A phenylalanine lies exposed on a β-strand of the target, a DUF3168 domain-containing protein from Thermosipho. With a methionine and other phenylalanines it forms an oily patch bordered by charged and polar side chains, and this is where our binder, an antibody Fv, sits. Every structure and outcome here is computed, with effects judged from predicted interfaces and nothing measured in a lab.

Target sequence: MFSQIQPLITGLQAYFDNVTLTNDKALQKPNNAVIFIDRVVPEYLTSSRIRKTCELAIMFSIDGTADTAYQTSDTKIADIESVLESTFSYYEIQEIQYSYVNNLHRLFVFVQFTIQWEE

Starting design: VH: QVQLVQSGAEVKKPGASVKVSCKASGYTGTVFDINWMRQAPGQGLEWMGWIDTDNGEGTYADKFQGRVTFTLDTSISTAYMELSRLRSDDTAVYYCARMITRYFRALSYWGQGTLVTVSS VL: DVVMTQSPLSLPVTLGQPASISCRSSQSLADSYGYNLLHWYLQKPGQSPQLLIYLAFLRFSGVPDRFSGSGSGTDFTLKISRVEAEDVGVYYCMQGLQLPFTFGQGTKLEIK

A model of the two together, with the target as the first chain:
């Protein structure tokens, strides 16, 4: 399992200052990403072929005014999708949540997605 | 769009059991960690526990330990809550909800609720 | 069990005016990574609860920006900058740090 997630972590490091797995204080800094692994579910396609579905989330934040931070978020989401496309044979964005925090001048973005692979 | 659809209202007598279903729809993955809450008429919310959808293990609030069982049928993306030895003070609306993630434990999507009435 | 105490329990508000709801926990809700596992829900009349704010300050998808959350440790606040008719209902805070998860008693917001 971790061998399938490490390429995602590595790929995202081209676009974020730091990429960490699970709960980490990295969300306290802008342009850092935290990856959450929610579950992995196996499906036996044959006696020797297994498809695994992994539900994941990425949270990151961007400093700026609302207008500039939302525009930057489009770029960051495109960067995430580029890494997903180059890393997994299947992915699907499930939901993207945005929360602009006025007193921090920071946009928080939470991207939930599914990846699949076969073993 | 994730939706949690619960089974319909039930009327039970004291001492009976009730089993409420909670089906995930509009989501292509398996049901992720389903929490159960209840709300007596005119009262606040009370957490009953959750089922871990990876290993099927239920975690129960002490108040309900021994009377409630959570189960899961992953083939139809449905979780179940069964409450036994019903009493009149078990009359409530029962809710299922999924977490946004395991780490934050915020209840992002709720079922519509199932009224269970226990009366003699 | 972590006790969650809301104030006020009843909150009549004039349309267009601000509202503020306090939630206090019997112990800190900060986890080892500094996240405050405190969440706010609104239950509109006749409806299921809906998530408003998670991690003390993040608005859930679709929640209007007139809602905001703040606080840390044991003291948390939900604010509505300008109350609208659709904001009527009962507001609950919930802690997700320790089992059993616990809710505040609820704050009933009404238009006066």
């Amino acid at each position: 399992m971790f061998s399938q997630i490490q390429p995602l972590i590595t790929g995202l490091q081209a676009y974020f200052d730091n990429v960490t797995l699970t709960n980490d204080k990295a969300l306290q800094k802008p342009n850092n990403a935290v990856i959450f692994i929610d579950r992995v579910v196996p499906e036996y396609l044959t006696s020797s072929r297994i498809r695994k579905t992994c539900e994941l989330a990425i949270m990151f934040s961007i400093d700026g005014t609302a207008d500039t931070a939302y525009q930057t978020s489009d770029t960051k989401i495109a960067d995430i999708e580029s890494v997903l496309e180059s890393t997994f044979s299947y992915y699907e964005i499930q939901e993207i949540q945005y929360s602009y925090v006025n007193n921090l001048h920071r946009l928080f973005v939470f991207v939930q997605f599914t990846i699949q692979w076969e073993e | 769009q994730v939706q949690l659809v619960q089974s319909g209202a039930e009327v039970k007598k004291p001492g009976a059991s009730v089993k409420v279903s909670c089906k995930a729809s509009g989501y292509t993955g398996t049901v992720f960690d389903i929490n159960w809450m209840r709300q007596a008429p005119g009262q606040g919310l009370e957490w009953m526990g959750w089922i871990d959808t990876d290993n099927g293990e239920g975690t129960y609030a002490d108040k309900f330990q021994g009377r409630v069982t959570f189960t899961l049928d992953t083939s139809i993306s449905t979780a179940y809550m069964e409450l036994s030895r019903l009493r009149s003070d078990d009359t409530a609306v029962y809710y299922c909800a999924r977490m946004i993630t395991r780490y934050f434990r915020a209840l992002s999507y709720w079922g519509q609720g199932t009224l269970v009435t226990v009366s003699s | 069990d972590v006790v969650m105490t809301q104030s006020p329990l009843s909150l009549p508000v004039t349309l267009g005016q601000p509202a503020s709801i306090s939630c206090r926990s019997s112990q800190s809700l900060a986890d080892s990574y500094g996240y405050n596992l405190l969440h706010w829900y609104l239950q509109k009349p006749g409806q299921s609860p809906q998530l408003l704010i998670y991690l003390a300050f993040l608005r859930f998808s679709g929640v209007p920006d007139r809602f905001s959350g703040s606080g840390s440790g044991t003291d948390f606040t939900l604010k509505i900058s300008r109350v609208e008719a659709e904001d009527v209902g009962v507001y609950y805070c919930m802690q997700g740090l320790q089992l059993p998860f616990t809710f505040g008693q609820g704050t009933k917001l009404e238009i006066k």

H: and L: mark the binder's heavy and light chains, and residues without a prefix belong to the target. Numbering runs sequentially along each chain and follows no antibody scheme.

## Trial 1: H:103 and L:33

Making H:Y103->Q and L:Y33->Q leaves the ranking about where it was. In CDR-H3, glutamine rests against F36 as the tyrosine did, so that contact does not seem to require a ring. In CDR-L1, L:Y33 lies against N23, whereas L:Q33 only grazes L21, T22 and N23. The starting sequence remains the working design, the one on which each new trial is built.

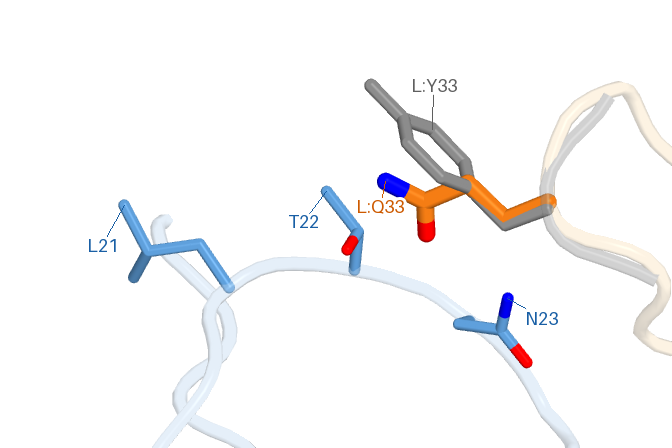
L:Y33->Q beside L21, T22 and N23, with the old side chain gray, the new one orange and target residues blue. Only one of the repeated predictions is pictured each time, with dashes for its possible hydrogen bonds; the text goes by what most predictions agree on, which may be fewer bonds.

## Trial 2: H:32 and L:31

With H:F32->N and L:D31->S, predicted binding is far weaker. The variant cannot be placed on the target with confidence. Neither original residue has a steady target contact at this stage, so the contacts don't explain the drop. One or both may help shape the CDR1 loops. Neither replacement is kept.

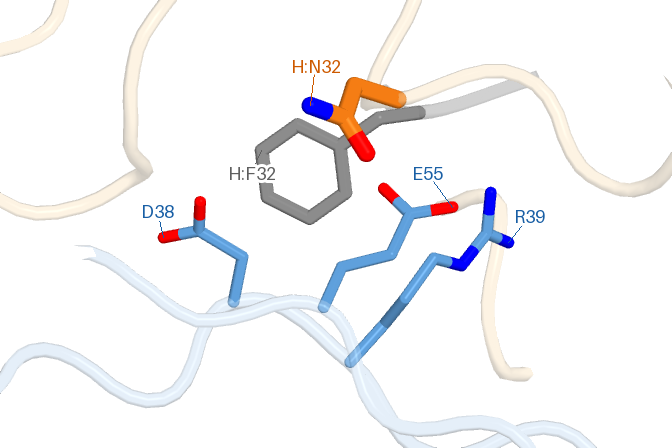
H:F32->N laid onto the earlier pose, with D38, R39 and E55.

## Trial 3: H:54 and H:103

The pair H:D54->H and H:Y103->N ranks higher. In CDR-H2, H:D54 lies against R39 and forms a salt bridge with it, while the histidine leans on V41 instead. H:N103 keeps the contact with F36 despite being smaller, and H:T30 now meets E55.

Giving up a salt bridge may be affordable because nearby H:D52 pairs with R39 in the new design. We can't tell which replacement brings the gain, and both enter the working design.

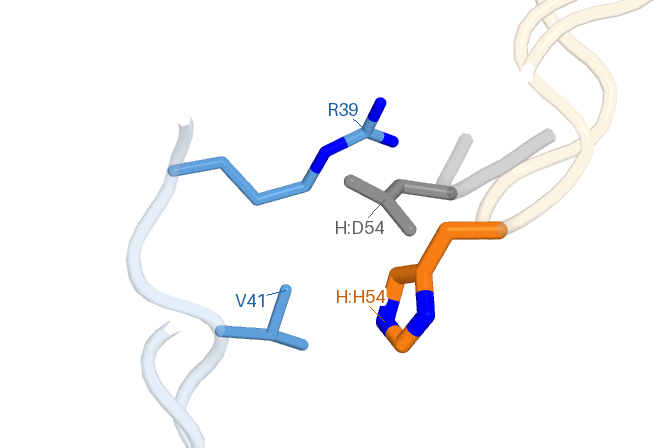
H:D54->H shown with R39 and V41.

## Trial 4: H:30 and L:58

Combining H:T30->H with L:L58->W sends the design far down the ranking. No reliable pose emerges, leaving only the old contacts to reason from. H:T30 touches E55 and hydrogen-bonds to T114, with a backbone hydrogen bond to Q94. L:L58, in CDR-L2, nestles against M59, S99 and F108. Tryptophan may be too bulky there, or histidine may upset the threonine's polar contacts. The working design is unchanged.

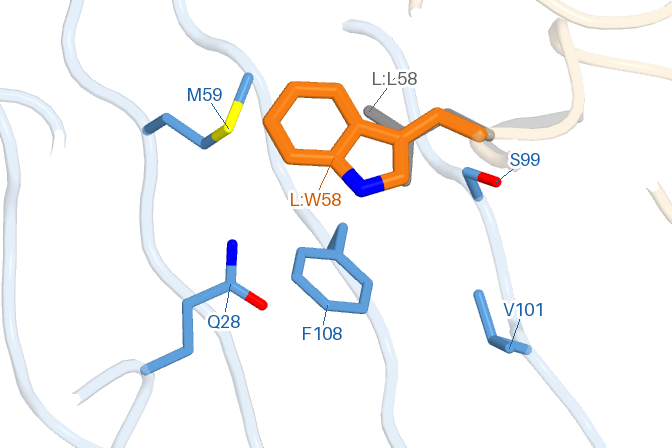
L:L58->W among Q28, M59, S99, V101 and F108.

## Trial 5: H:28

On its own, H:T28->Y makes no appreciable difference to predicted binding. This CDR-H1 threonine only brushes E92, while tyrosine reaches far enough to lie against E92 and Q94. Covering flexible polar side chains probably earns little, since they are already comfortable in water. Threonine stays.

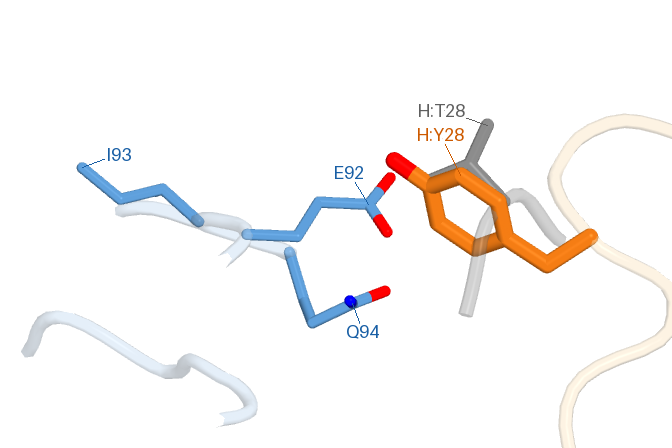
H:T28->Y next to E92, I93 and Q94.

## Trial 6: H:52 and H:98

Predicted binding is much weaker after H:D52->R and H:R98->D. In the working design, H:D52 forms a salt bridge with R39, and H:R98, at the base of CDR-H3, forms one with E95. The variant has no dependable pose, but in the old one it would put arginine against arginine and aspartate against glutamate. Repulsion is a likely cause, though neither reversal is tested alone. Both are discarded.

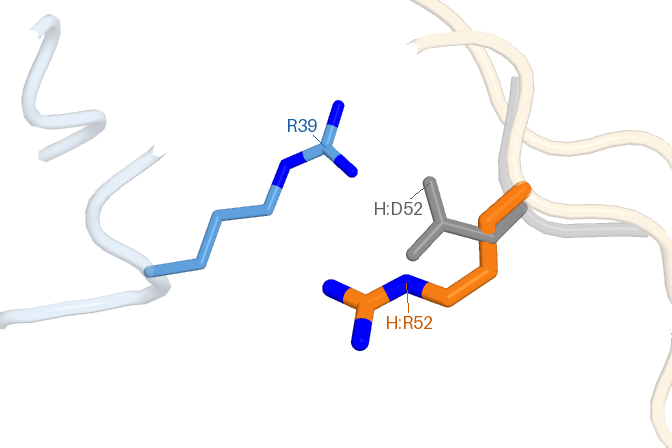
H:D52->R shown with R39.

## Trial 7: H:104 and L:35

The variant carrying H:F104->Y and L:Y35->R ranks far lower. H:F104 sits on F36, M59 and F110 in the oily patch, and L:Y35 lies against D24, L27 and F36. Where the variant would sit is uncertain. Burying a hydroxyl or a charge without a partner is costly, so either replacement could plausibly spoil this largely nonpolar contact. Neither goes forward.

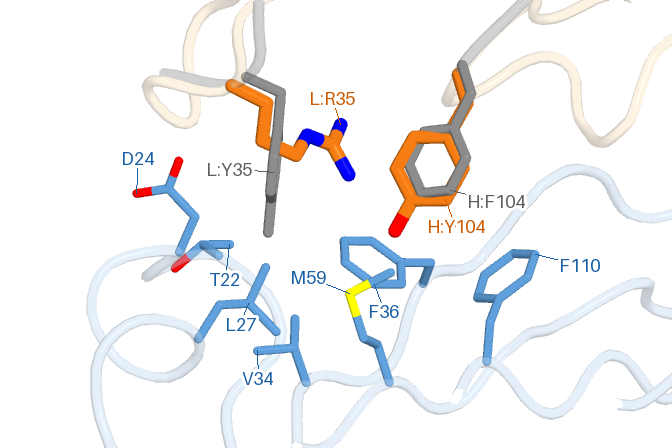
H:F104->Y and L:Y35->R with target residues including D24, L27, F36, M59 and F110.

## Trial 8: H:28, H:29 and L:58

Together, H:T28->H, H:G29->L and L:L58->D weaken predicted binding sharply. H:T28 and H:G29 only skim the target around E92 and Q94, whereas L:L58 rests on M59, S99 and F108. The prediction settles on no convincing arrangement for the variant. A carboxylate should be poorly suited to methionine and phenylalanine neighbours, but losing glycine could also strain CDR-H1. The working design stands.

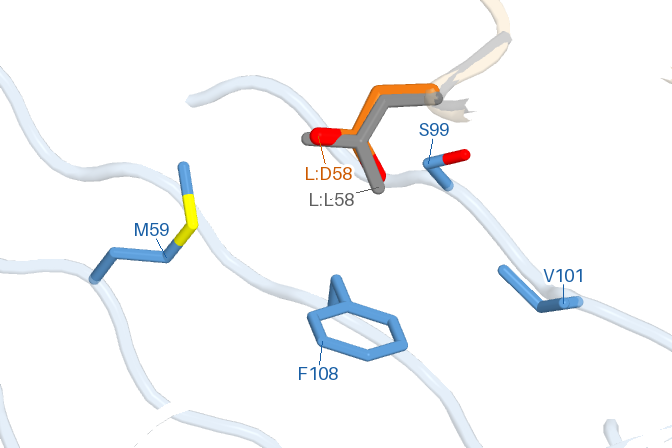
L:L58->D laid onto the earlier pose, with M59, S99, V101 and F108.

## Trial 9: H:100, L:35 and L:56

With H:I100->L, L:Y35->L and L:A56->G, predicted binding is stronger. Leucine at H:100 preserves both the contact with F110 and the backbone hydrogen bond to Q112. L:L35 stays on F36 but, in this model, gives up the tyrosine's contacts with D24 and L27. L:56 makes no consistent target contact as either alanine or glycine.

The contacts don't account for the gain, which might come from a subtler change in fit or loop shape. All three replacements join the working design.

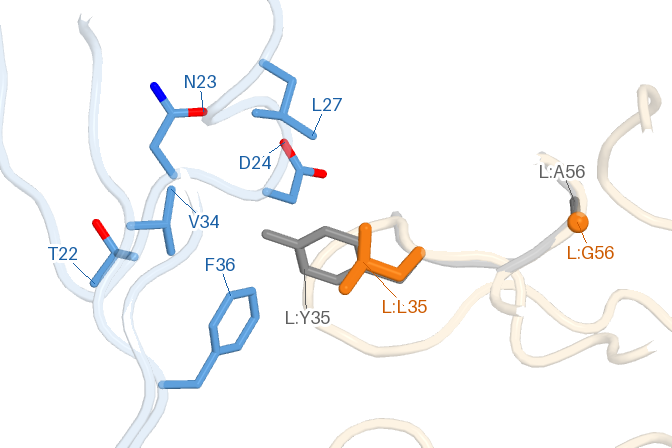
L:Y35->L and L:A56->G shown with T22, N23, D24, L27, V34 and F36.

## Trial 10: L:59

The single replacement L:R59->P ranks higher. This CDR-L2 arginine has a backbone hydrogen bond to S99 and also bonds to the backbone of Y100. Proline retains the S99 bond and lies against Y100. Elsewhere, H:V31 meets E55, L:Y33 meets N23, and framework residue L:D65 gains a backbone hydrogen bond to N102, while H:Y109 loses its bond to E95.

Proline restricts the backbone, so it may hold the loop in a shape that suits this target strand. It is carried into the working design.

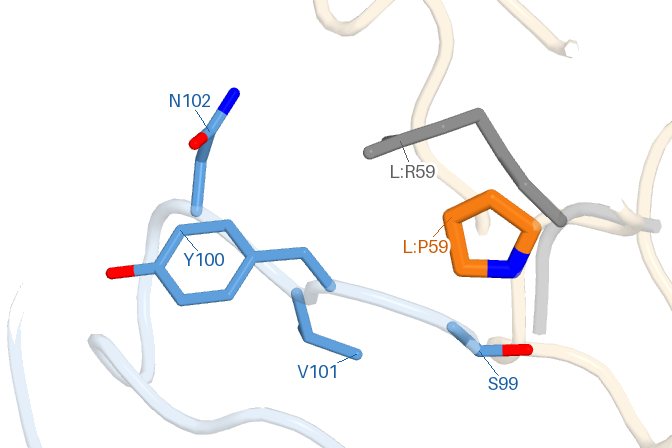
L:R59->P alongside S99, Y100, V101 and N102.

## Trial 11: H:32 and H:102

Introducing H:F32->Y and H:R102->S gives weaker predicted binding. H:F32 by now rests on E95 and Q112, but tyrosine makes only glancing contact with Q94 and Q112. H:R102 lies against D38 and R39, close to the latter's positive charge, while serine hydrogen-bonds to D38. The contact with E55 passes from H:V31 to H:T30.

Removing a like-charge pairing and adding hydrogen bonds looks attractive, yet the packing lost at one or both positions apparently matters more. Both replacements are dropped.

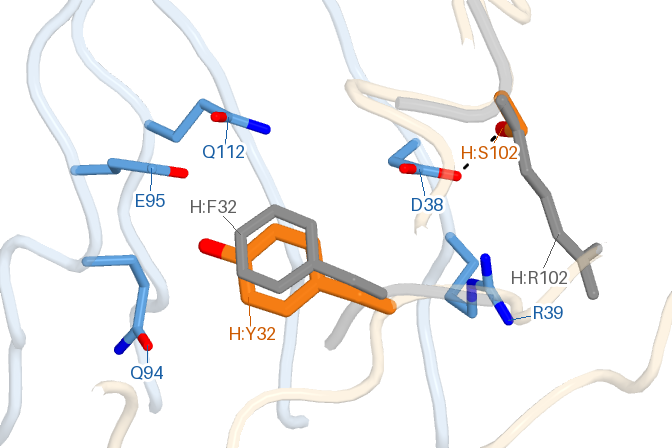
H:R102->S and H:F32->Y with D38, R39, Q94, E95 and Q112.

## Trial 12: L:57 and L:58

The design ranks far lower with L:F57->W and L:L58->T. L:F57 spans V101, L104 and F108, of which tryptophan keeps only F108. Threonine at L:58 loses S99 and F108 and scarcely reaches M59. The heavy chain suffers too, as H:F104 leaves M59, H:V31 leaves E55 and H:T101 loses its hydrogen bond to D38.

New contacts from L:P59 to V101 and from L:D65 to N102 do not make up the difference. Poorer coverage of the hydrophobic surface is the likely reason, and the working design stays as it is.

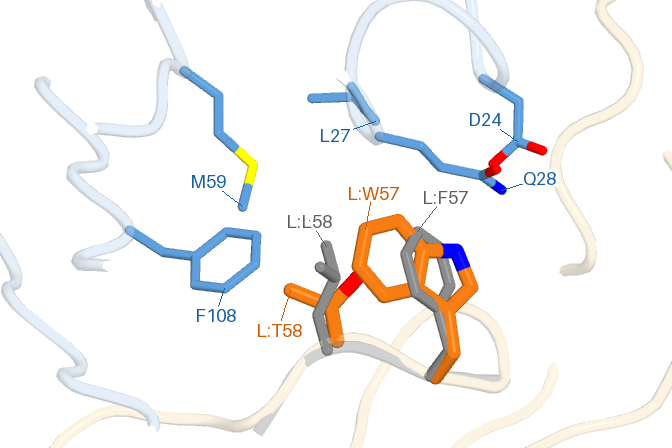
L:F57->W and L:L58->T with D24, L27, Q28, M59 and F108.

## Trial 13: H:28 and L:35

Predicted binding weakens with H:T28->E and L:L35->I. In the current working design H:T28 hydrogen-bonds to Q94, which glutamate merely grazes. L:L35 now reaches N23, L27 and F36, while isoleucine touches only F36. Also lost are the salt bridge from H:D33 to R39, the hydrogen bond from H:T101 to D38 and the contact of H:V31 with E55.

Isoleucine branches closer to the backbone and may fit less well, or glutamate may be unwelcome near E92. Neither is adopted.

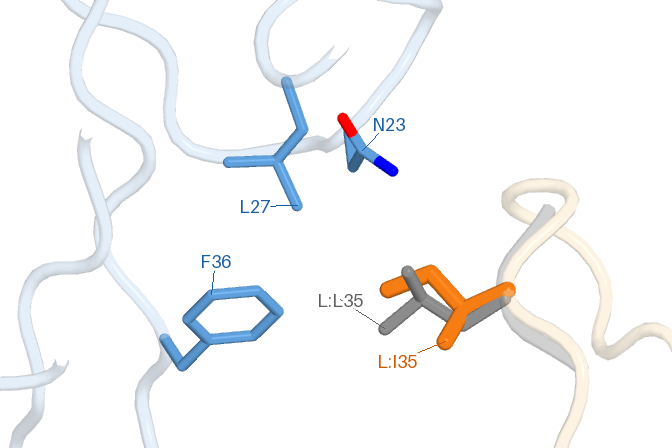
L:L35->I beside N23, L27 and F36.

## Trial 14: H:104

Tested alone, H:F104->V ranks lower. Phenylalanine bridges F36, M59 and F110, but valine reaches only F110. The surrounding contacts shift as well. Backbone hydrogen bonds appear from H:T30 to Q94 and from H:N103 to D38, and H:T101 trades its D38 bond for contact with Q112. H:L100 loses its bond to Q112, and H:V31 leaves E55.

Since valine is also hydrophobic, the position seems to need the ring's size and shape too. Phenylalanine is retained.

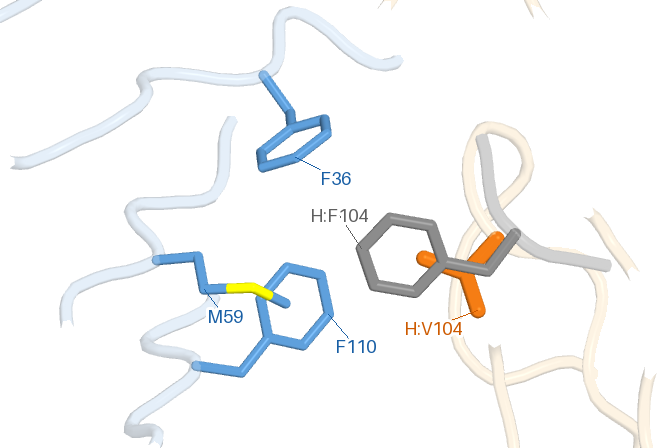
H:F104->V shown with F36, M59 and F110.

## The resulting design and what the target wants

The best design overall is the one from trial 10, which ranks far higher than the start and has a confidently predicted interface. It carries H:D54->H, H:I100->L, H:Y103->N, L:Y35->L, L:A56->G and L:R59->P.

Final design: VH: QVQLVQSGAEVKKPGASVKVSCKASGYTGTVFDINWMRQAPGQGLEWMGWIDTHNGEGTYADKFQGRVTFTLDTSISTAYMELSRLRSDDTAVYYCARMLTRNFRALSYWGQGTLVTVSS VL: DVVMTQSPLSLPVTLGQPASISCRSSQSLADSYGLNLLHWYLQKPGQSPQLLIYLGFLPFSGVPDRFSGSGSGTDFTLKISRVEAEDVGVYYCMQGLQLPFTFGQGTKLEIK

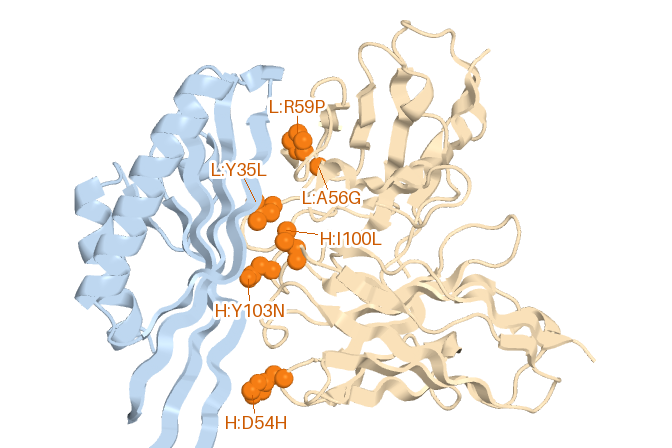
The whole final complex, with the target pale blue, the binder pale orange and side chains that differ from the start as orange spheres.

The predictions favor well-fitted nonpolar side chains over F36, M59, F108 and F110. That means phenylalanine at H:104 and L:57, and leucine at H:100, L:35 and L:58. They also favor proline at L:59, against Y100. The preferences at H:104 and L:59 are supported by single replacements, while the rest are inferred from combinations and contacts.

Around that patch, the predictions favor complementary charges, with H:D33 and H:D52 facing R39 and H:R98 facing E95. Not every position near R39 needs an acid, since the best design has histidine at H:54 and arginine at H:102. A small amide serves at H:103, and an aromatic ring at H:28 adds no clear benefit.

On this computed evidence, avoid reversing the charges at H:52 and H:98 together, or shrinking H:F104. Be wary of making L:L58 bulkier, polar or charged, and of trading established packing for extra hydrogen bonds at the rim.